Reading a minibinder interface on a Trichomonas vaginalis C2 domain protein

The starting design is a 63-residue minibinder that lays a long loop against a C2 domain-containing protein from Trichomonas vaginalis.

Target sequence: MDSTPLIGHNAMQKNIYIRVEGVDAGTFPIDAKSEYVACVGPRATYRQHKCDFPVGGKPNNVWNFRYTDAYRSSFFVALYKKRIFGGNILIGELELNVAQFKPNVITTQIVTLKSAEIKYLPPRVRISVHISENGAQKFCAPFNSINIPVNPAPKGVAYY

Starting binder sequence: MAKKYTDEEYEALAAIARKILVERNGGKPVGVAFFPEEIENPDLAGSPEYAEIIREAKEIYER

Predicted complex (target, then binder):
């Protein structure tokens, strides 16, 4: 599909901010000395938007992309095992539609990735998504967590 | 509001759940982790297999 807007008037682009709060590789073979690579972004470019991090940690990165129409916009989240030599090994990935996330709030949820190999228990990622349609800076918004207790401290703390 | 489990209890439950999954995987090192939201409510795990393991861990913990 051509990305040209269909309506021909000034559609305001909106920002989506994504943070990976934690990962679970399921039964994929991983030991404590391994590293992960997380890739987040649009279908055409997500593999270029990567962040390495150790097992037991999380990526120190906020991914930021723009969109015009939430129903026509998506992003991938992908998890790889880092290799010292050769290409990284895909653990799992999933495409998410922007429209599933409520704008102007922070949504934190566990996302089950499609496993690269069916024999492994599906990997999962815990992500926070902030769709800003009101000019708010990244993650400056009320918390909209999925059925988790909200800590009375308003730090927007997600449980890891 | 009030958490059902303390941070220490969440860690203990996660450790039991990990042990179950490692044992089902032949005792080999795996990159499994469990999140507080699914320990609180296994329906949030996004997978029946994870939900089953978490429920089993809770039964073991409460013995």
């Amino acid at each position: 599909m051509d990305s040209t807007p269909l309506i021909g008037h000034n559609a305001m682009q909106k920002n989506i901010y994504i943070r990976v709060e934690g990962v679970d590789a399921g039964t994929f073979p991983i030991d404590a000395k391994s590293e992960y690579v997380a890739c987040v972004g649009p279908r055409a470019t997500y593999r270029q938007h990567k962040c390495d991090f150790p097992v037991g940690g999380k990526p120190n990165n906020v991914w930021n992309f723009r969109y015009t129409d939430a129903y026509r916009s998506s992003f991938f989240v992908a998890l790889y095992k880092k290799r010292i030599f050769g290409g990284n090994i895909l653990i799992g990935e999933l495409e998410l539609n922007v429209a599933q996330f409520k704008p102007n709030v922070i949504t934190t949820q566990i996302v089950t990735l499609k496993s690269a190999e069916i024999k492994y228990l599906p990997p999962r990622v815990r992500i926070s998504v902030h769709i800003s349609e009101n000019g708010a800076q990244k993650f400056c918004a009320p918390f909209n967590s999925i059925n988790i207790p909200v800590n009375p401290a308003p730090k927007g703390v997600a449980y890891y | 509001m009030a958490k059902k489990y303390t941070d220490e209890e969440y860690e203990a439950l996660a450790a039991i759940a990990r042990k179950i999954l490692v044992e089902r995987n032949g005792g080999k090192p795996v990159g499994v982790a469990f999140f507080p939201e699914e320990i609180e409510n296994p329906d949030l795990a996004g997978s029946p297999e994870y939900a089953e393991i978490i429920r089993e861990a809770k039964e073991i913990y409460e013995r």

All structures here are computed, and each effect comes from comparing predicted interfaces, with nothing measured.

The binder's loop, from Pro29 to Phe35, follows the target's stretch from Gly22 to Asp31, held partly by backbone hydrogen bonds. Binder Phe35 lies across the target's strands. In the binder's second helix, Glu37 and Glu38 form salt bridges with target Arg126 and Arg124, respectively, while Tyr50 in its third helix reaches target Asp24, Leu121 and Arg124. Each trial makes substitutions in the best binder so far, called the parent.

Trial 1. Problem: Binder loop residue Gly31 makes a backbone hydrogen bond with target Ala25. Binder Tyr50 touches target Leu121 and Arg124 and hydrogen-bonds to Asp24 and the Pro122 backbone. What do G31P and Y50I do together? Solution: Predicted binding is weaker, and the binder has no reliable placement. Proline lacks a backbone NH and isoleucine lacks a hydroxyl, so either could remove hydrogen bonds. The starting design remains the parent.

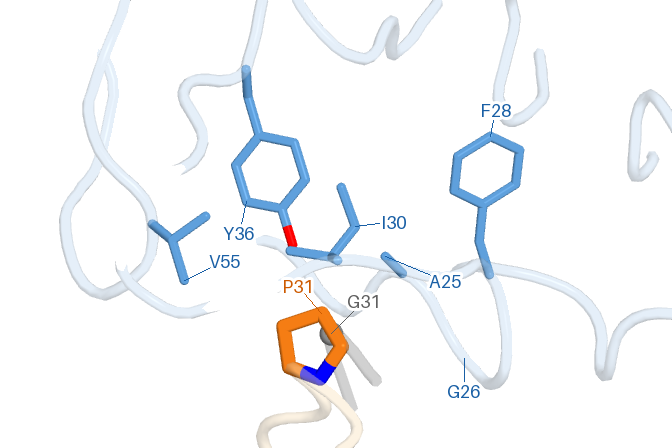
G31P with target Ala25, Gly26 and Phe28; in close-ups the old side chain is gray, the new one orange and target residues blue. The close-ups each come from a single predicted structure, whose polar contacts are dashed; the text follows the consensus of the predictions, so the two can differ.

Trial 2. Problem: Ala15, in the binder's first helix, has no steady contact with the target. How does A15E fare? Solution: It scores far below the parent, with no dependable docked position. The contacts do not explain this, though a larger, charged side chain might disturb the binder's own fold.

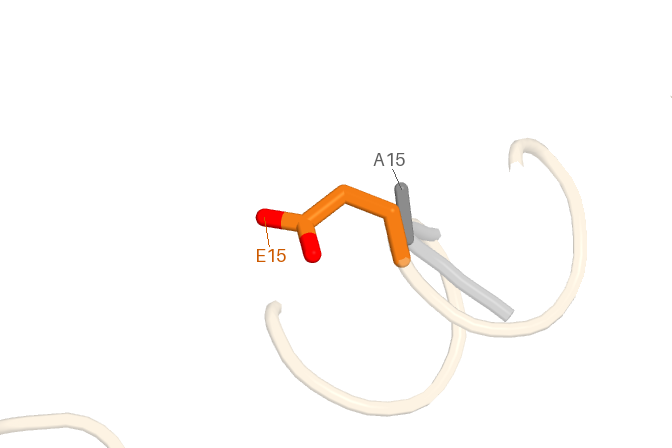
A15E, with no target residue close enough to be drawn.

Trial 3. Problem: In the binder's loop, Val32 rests against target Gly26 and shares a backbone hydrogen bond with it. Binder Ala33 touches target Asp24, and its backbone bonds to Asp24 and Arg124. What follows from V32K and A33K? Solution: Predicted binding is stronger, and this variant becomes the parent. In a shifted pose, Lys32 keeps the Gly26 bond and forms a salt bridge with target Asp24, despite the like charge of nearby Arg124. Lys33 keeps the backbone bond to Asp24, and binder Phe35 now also reaches target Val125. The new charge pair is a plausible cause, but this trial cannot divide the credit between the lysines.

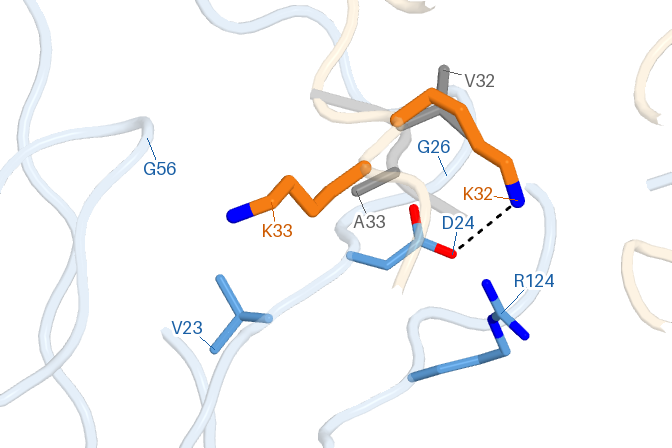
V32K and A33K with target Asp24, Gly26 and Arg124.

Trial 4. Problem: Binder Glu37 lies against target Ile110 and Arg126 and forms a salt bridge with the arginine. What is the effect of E37S? Solution: The predicted loss is large, and the model cannot place the binder with confidence. Serine is short and neutral, so it probably supplies neither the charge pair nor the packing.

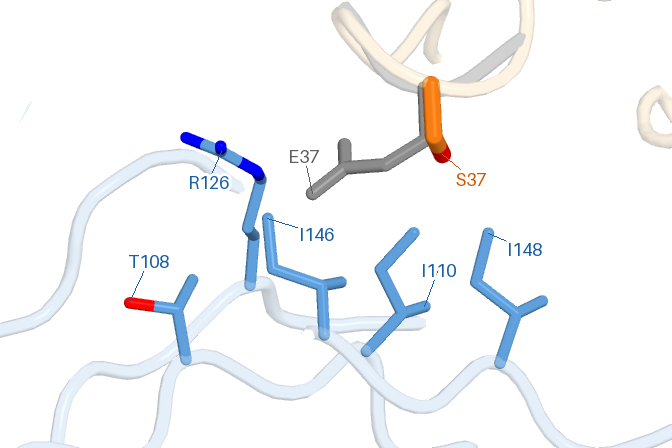
E37S with target Ile110, Arg126 and Ile146.

Trial 5. Problem: Binder Lys32 touches target Gly26 and pairs with Asp24, but it also sits near the positive Arg124. Which way does K32E move the prediction? Solution: Predicted affinity is much lower, and no trustworthy pose emerges. Glutamate would face the negative Asp24, and that repulsion likely outweighs any attraction to Arg124.

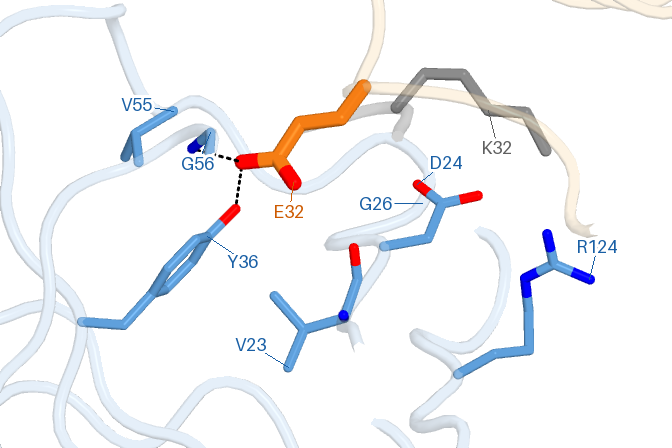
K32E with target Asp24, Gly26 and Arg124.

Trial 6. Problem: Binder Glu37 spans target Ile110 and Arg126. What happens with E37D, which keeps the charge on a side chain one carbon shorter? Solution: Predicted binding is far weaker. Asp37 still touches Ile110 but loses Arg126, and the shifted pose brings binder Glu38 near the like-charged target Asp24. The acid apparently needs glutamate's length to reach its partner.

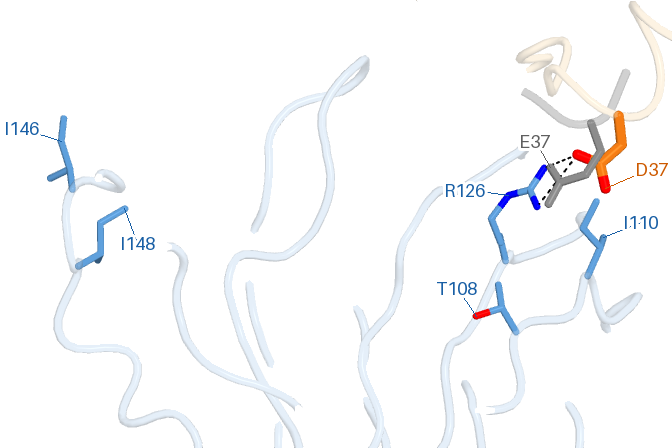
E37D with target Ile110, Arg126 and Ile148.

Trial 7. Problem: Binder Lys32 has a salt bridge to target Asp24 and a backbone bond to Gly26. How does K32S, with its small polar side chain, compare? Solution: The variant scores far below the parent. Ser32 hydrogen-bonds to Asp24, but the salt bridge and Gly26 contacts disappear. The pose moves, and binder Gly31 loses its backbone bonds to target Ala25 and Phe28. A short, neutral side chain seems unable to hold the loop as lysine does.

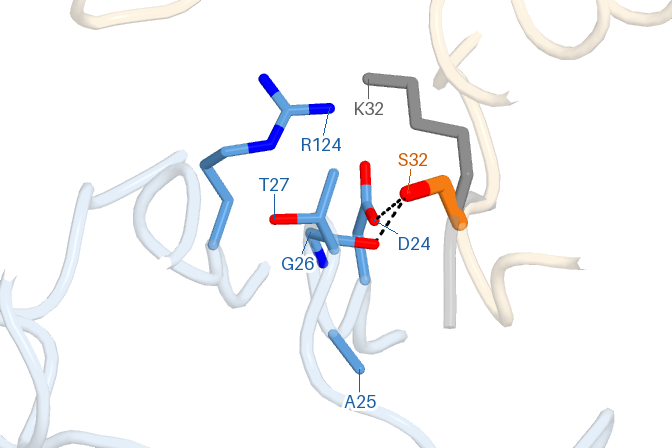
K32S with target Asp24, Ala25 and Gly26.

Trial 8. Problem: Binder loop residue Val30 leans on target Thr27, while binder Glu37 meets target Ile110 and Arg126. What comes of V30A with E37Y? Solution: A large predicted loss, with the binder's position left uncertain. Tyrosine cannot form the salt bridge, which fits the earlier results at position 37, although trimming the valine may also contribute.

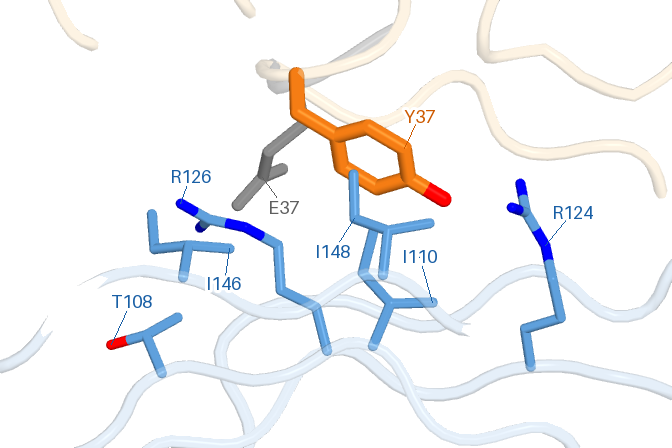
E37Y with target Ile110, Arg124 and Arg126.

Trial 9. Problem: Binder Lys33 touches target Asp24 and bonds to it through the backbone. Binder Phe35 covers target Gly22, Val23, Asp24, Ile110, Arg124, Val125 and Arg126. How do K33Y and F35I fare? Solution: Predicted affinity is far lower, and no convincing complex forms. Branched isoleucine probably cannot cover the strands as a flat ring does, but the tyrosine's share is unknown.

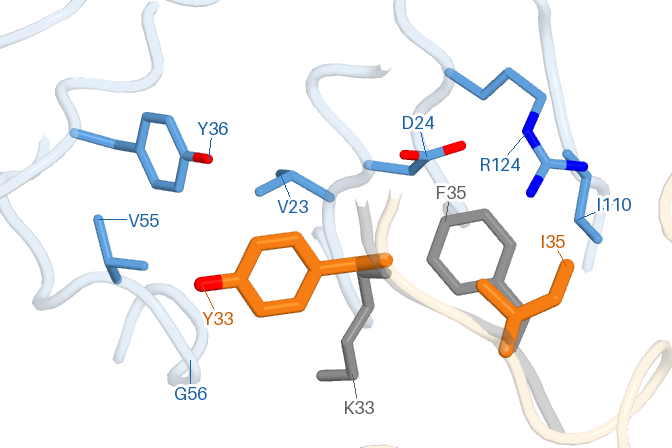
F35I and K33Y with target Val23, Asp24, Ile110 and Arg124.

Trial 10. Problem: Binder Pro29, early in the contacting loop, rests against target Ile30 and Asp31. What does P29H do? Solution: It brings a predicted gain and becomes the new parent. His29 lies against target Thr27 as the pose shifts, and binder Val30 moves from Thr27 to target Ala32. Binder Lys33 gains a backbone bond to target Arg124 and binder Tyr50 touches target Leu121, while binder Gly31 loses backbone bonds to target Gly26 and Phe28. With contacts both gained and lost, the cause is uncertain, but replacing the rigid proline may let the loop settle more comfortably.

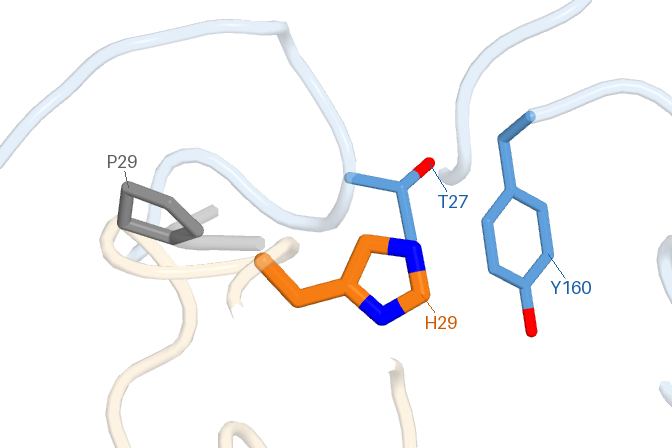
P29H with target Thr27 and Tyr160.

Trial 11. Problem: Binder Glu37 and Glu38 pair with target Arg126 and Arg124, respectively. What results from E37R and E38Q? Solution: Predicted binding is much weaker, and the docking becomes unreliable. Both acids are gone and a positive charge now stands where Arg126 had its partner, so lost attraction and new repulsion probably combine.

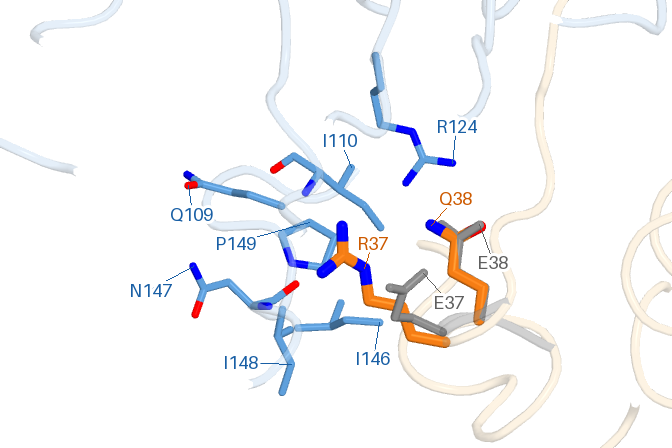
E37R and E38Q with target Ile110, Arg124 and Ile146.

Trial 12. Problem: In the binder's second helix, Pro36 touches target Arg126 and Glu38 pairs with target Arg124. Where do P36Y and E38Q leave the design? Solution: Far below the parent in score, without a settled pose. Glutamine keeps glutamate's size but lacks the charge for a salt bridge, while tyrosine adds bulk and removes proline's constraint on the helix start. Either could be responsible.

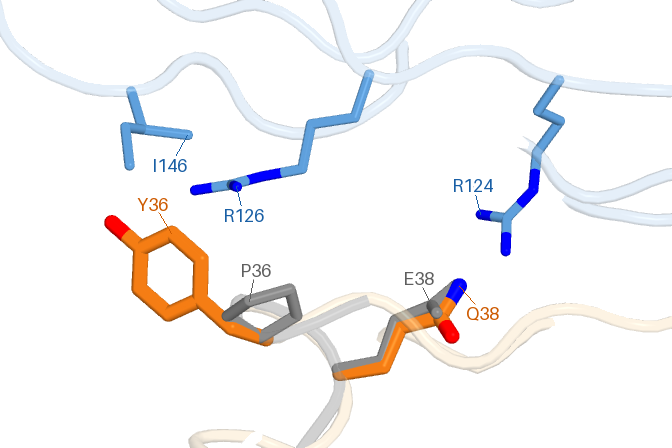
P36Y and E38Q with target Arg124, Arg126 and Ile146.

Trial 13. Problem: In this parent, binder Glu37 still contacts target Ile110 and pairs with Arg126. What does E37A, leaving only a methyl group, do? Solution: The result is a large predicted loss. Ala37 touches target Tyr160 and neither former partner. Alanine suits helices, so the missing charge and reach are likelier causes than a damaged helix.

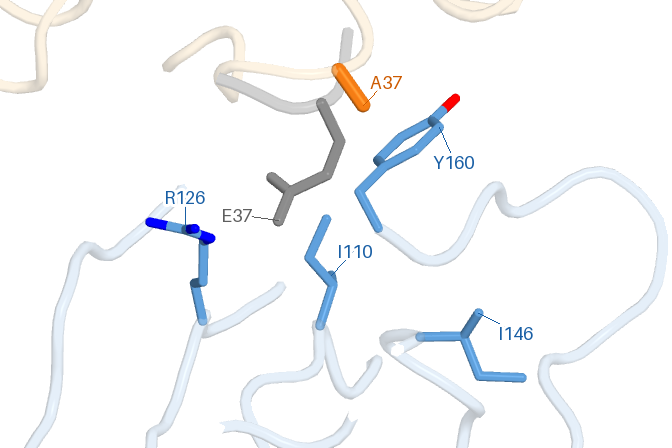
E37A with target Ile110, Arg126 and Tyr160.

Trial 14. Problem: Binder Glu37 engages target Ile110 and Arg126, and binder Tyr50 now touches only target Leu121. How does E37G combined with Y50K perform? Solution: Predicted affinity is much lower, with no clear placement on the target. Removing the glutamate could be enough, judging by E37A, so little can be concluded about Lys50.

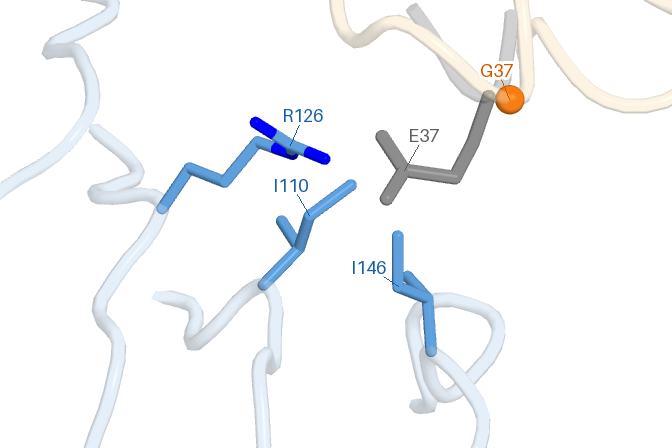
E37G with target Ile110, Arg126 and Ile146.

Trial 15. Problem: Binder His29 touches target Thr27, while Gly46, in a later binder loop, makes no lasting target contact. What is the effect of H29S and G46Y? Solution: The pair scores below the parent. In a shifted pose, Ser29 hydrogen-bonds to the backbone of target Ile30, and Tyr46 reaches target Leu121. These new contacts do not explain the drop, which may reflect losing histidine's contact or glycine's flexibility.

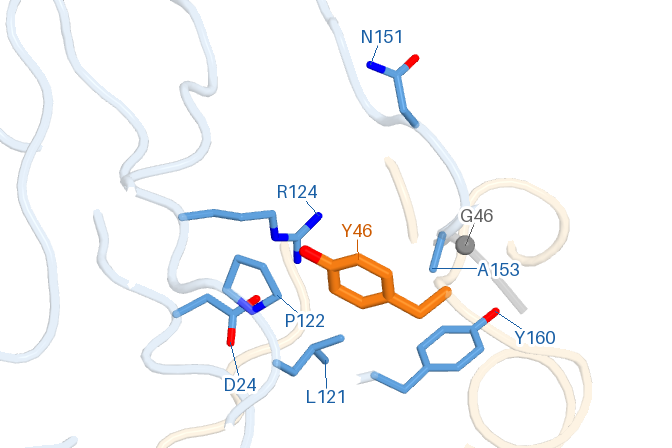
G46Y with target Leu121, Pro122 and Arg124.

Trial 16. Problem: Binder Val30 touches target Ala32, and binder Phe35 spreads over the target strands carrying Val23, Ile110 and Val125. What do V30A and F35I produce? Solution: Predicted binding is far weaker, and the model finds no firm pose. Both substitutions shrink a hydrophobic side chain. The ring's broad footprint makes F35I the likelier cause, but neither has been tried alone.

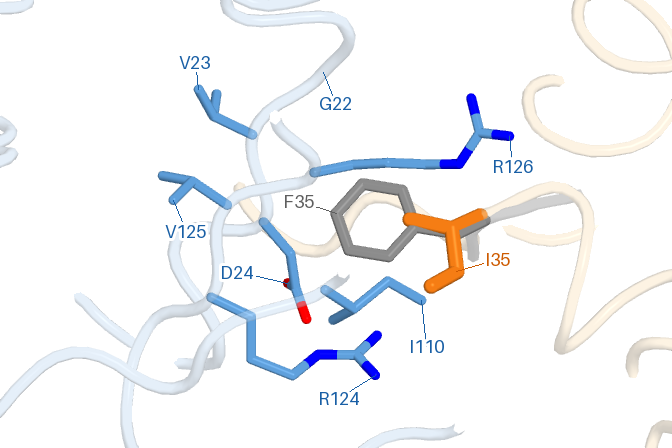
F35I with target Gly22, Val23, Asp24, Ile110, Arg124, Val125 and Arg126.

Trial 17. Problem: Binder Gly31 shares a backbone hydrogen bond with target Ala25, and binder Pro36 lies against target Arg126. What happens with G31Y and P36Q? Solution: The predicted loss is large and the binder's placement doubtful. Glycine lets backbones approach closely, so a tyrosine may crowd this spot, though losing the proline could matter too.

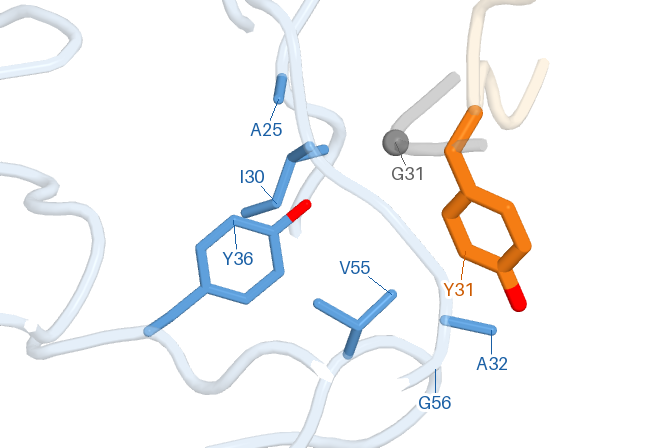
G31Y with target Ala25, Ile30, Tyr36 and Val55.

Trial 18. Problem: Binder Glu37 meets target Ile110 and Arg126, as before. How does E37D fare in a parent that carries His29? Solution: Predicted affinity is again far lower. The pose shifts, and Asp37 only grazes target Ile110, Ile148 and Pro149, with no salt bridge. Seeing this in two parents strengthens the inference that length matters along with charge.

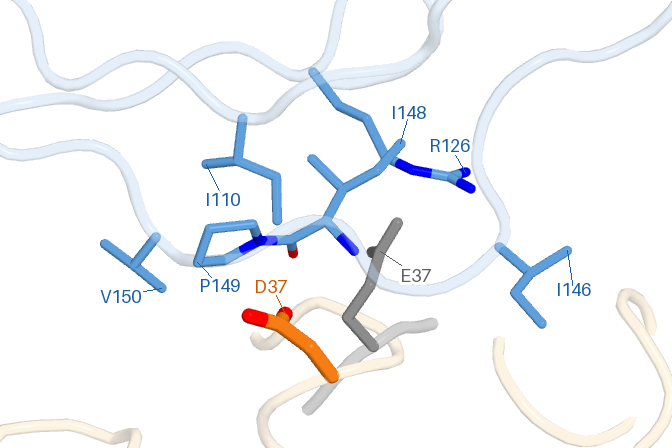
E37D with target Ile110, Arg126, Ile148 and Pro149.

Trial 19. Problem: Binder Lys32 touches target Gly26 and pairs with Asp24, while the backbone of binder Lys33 bonds to target Asp24 and Arg124. What do K32V and K33E do? Solution: Predicted binding is weaker. The pose moves and Val32 merely brushes Asp24 and Gly26, whereas Glu33 keeps the backbone bonds. The lost salt bridge is a likely cause, although placing an acid beside Asp24 may add to it.

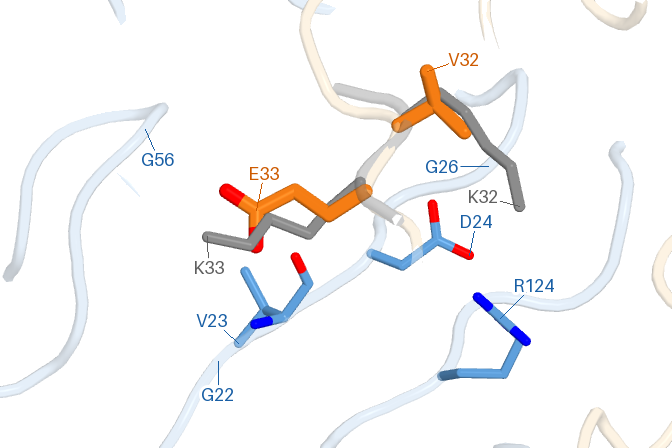
K32V and K33E with target Asp24, Gly26 and Arg124.

The best design overall is the one from trial 10, carrying P29H, V32K and A33K. It scores far above the starting design, and its interface is predicted with confidence.

Final binder sequence: MAKKYTDEEYEALAAIARKILVERNGGKHVGKKFFPEEIENPDLAGSPEYAEIIREAKEIYER

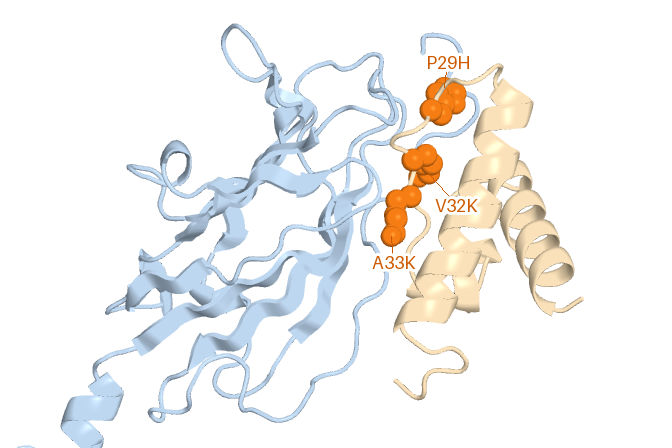
The whole final complex, with the target pale blue, the binder pale orange and side chains that differ from the start as orange spheres.

The predictions favor a binder that matches the target's charges at the right distance. The clearest preference is glutamate at binder position 37, lying against target Ile110 and pairing with Arg126. Next comes lysine at binder position 32, pairing with target Asp24. Histidine is favored over proline at binder position 29, beside target Thr27.

Other preferences rest on combined substitutions and are less certain. In the binder, they point to keeping the ring of Phe35 across the target's strands, Glu38 opposite target Arg124, and a compact Gly31 against target Ala25, along with Val30, Pro36 and Tyr50. Binder position 33 hydrogen-bonds through its backbone with alanine, lysine or glutamate, so its side-chain needs remain open.

The predictions argue against shortening or neutralizing binder Glu37, placing an acid or serine at binder position 32, and putting glutamate in place of binder Ala15, even though that residue lies away from the interface.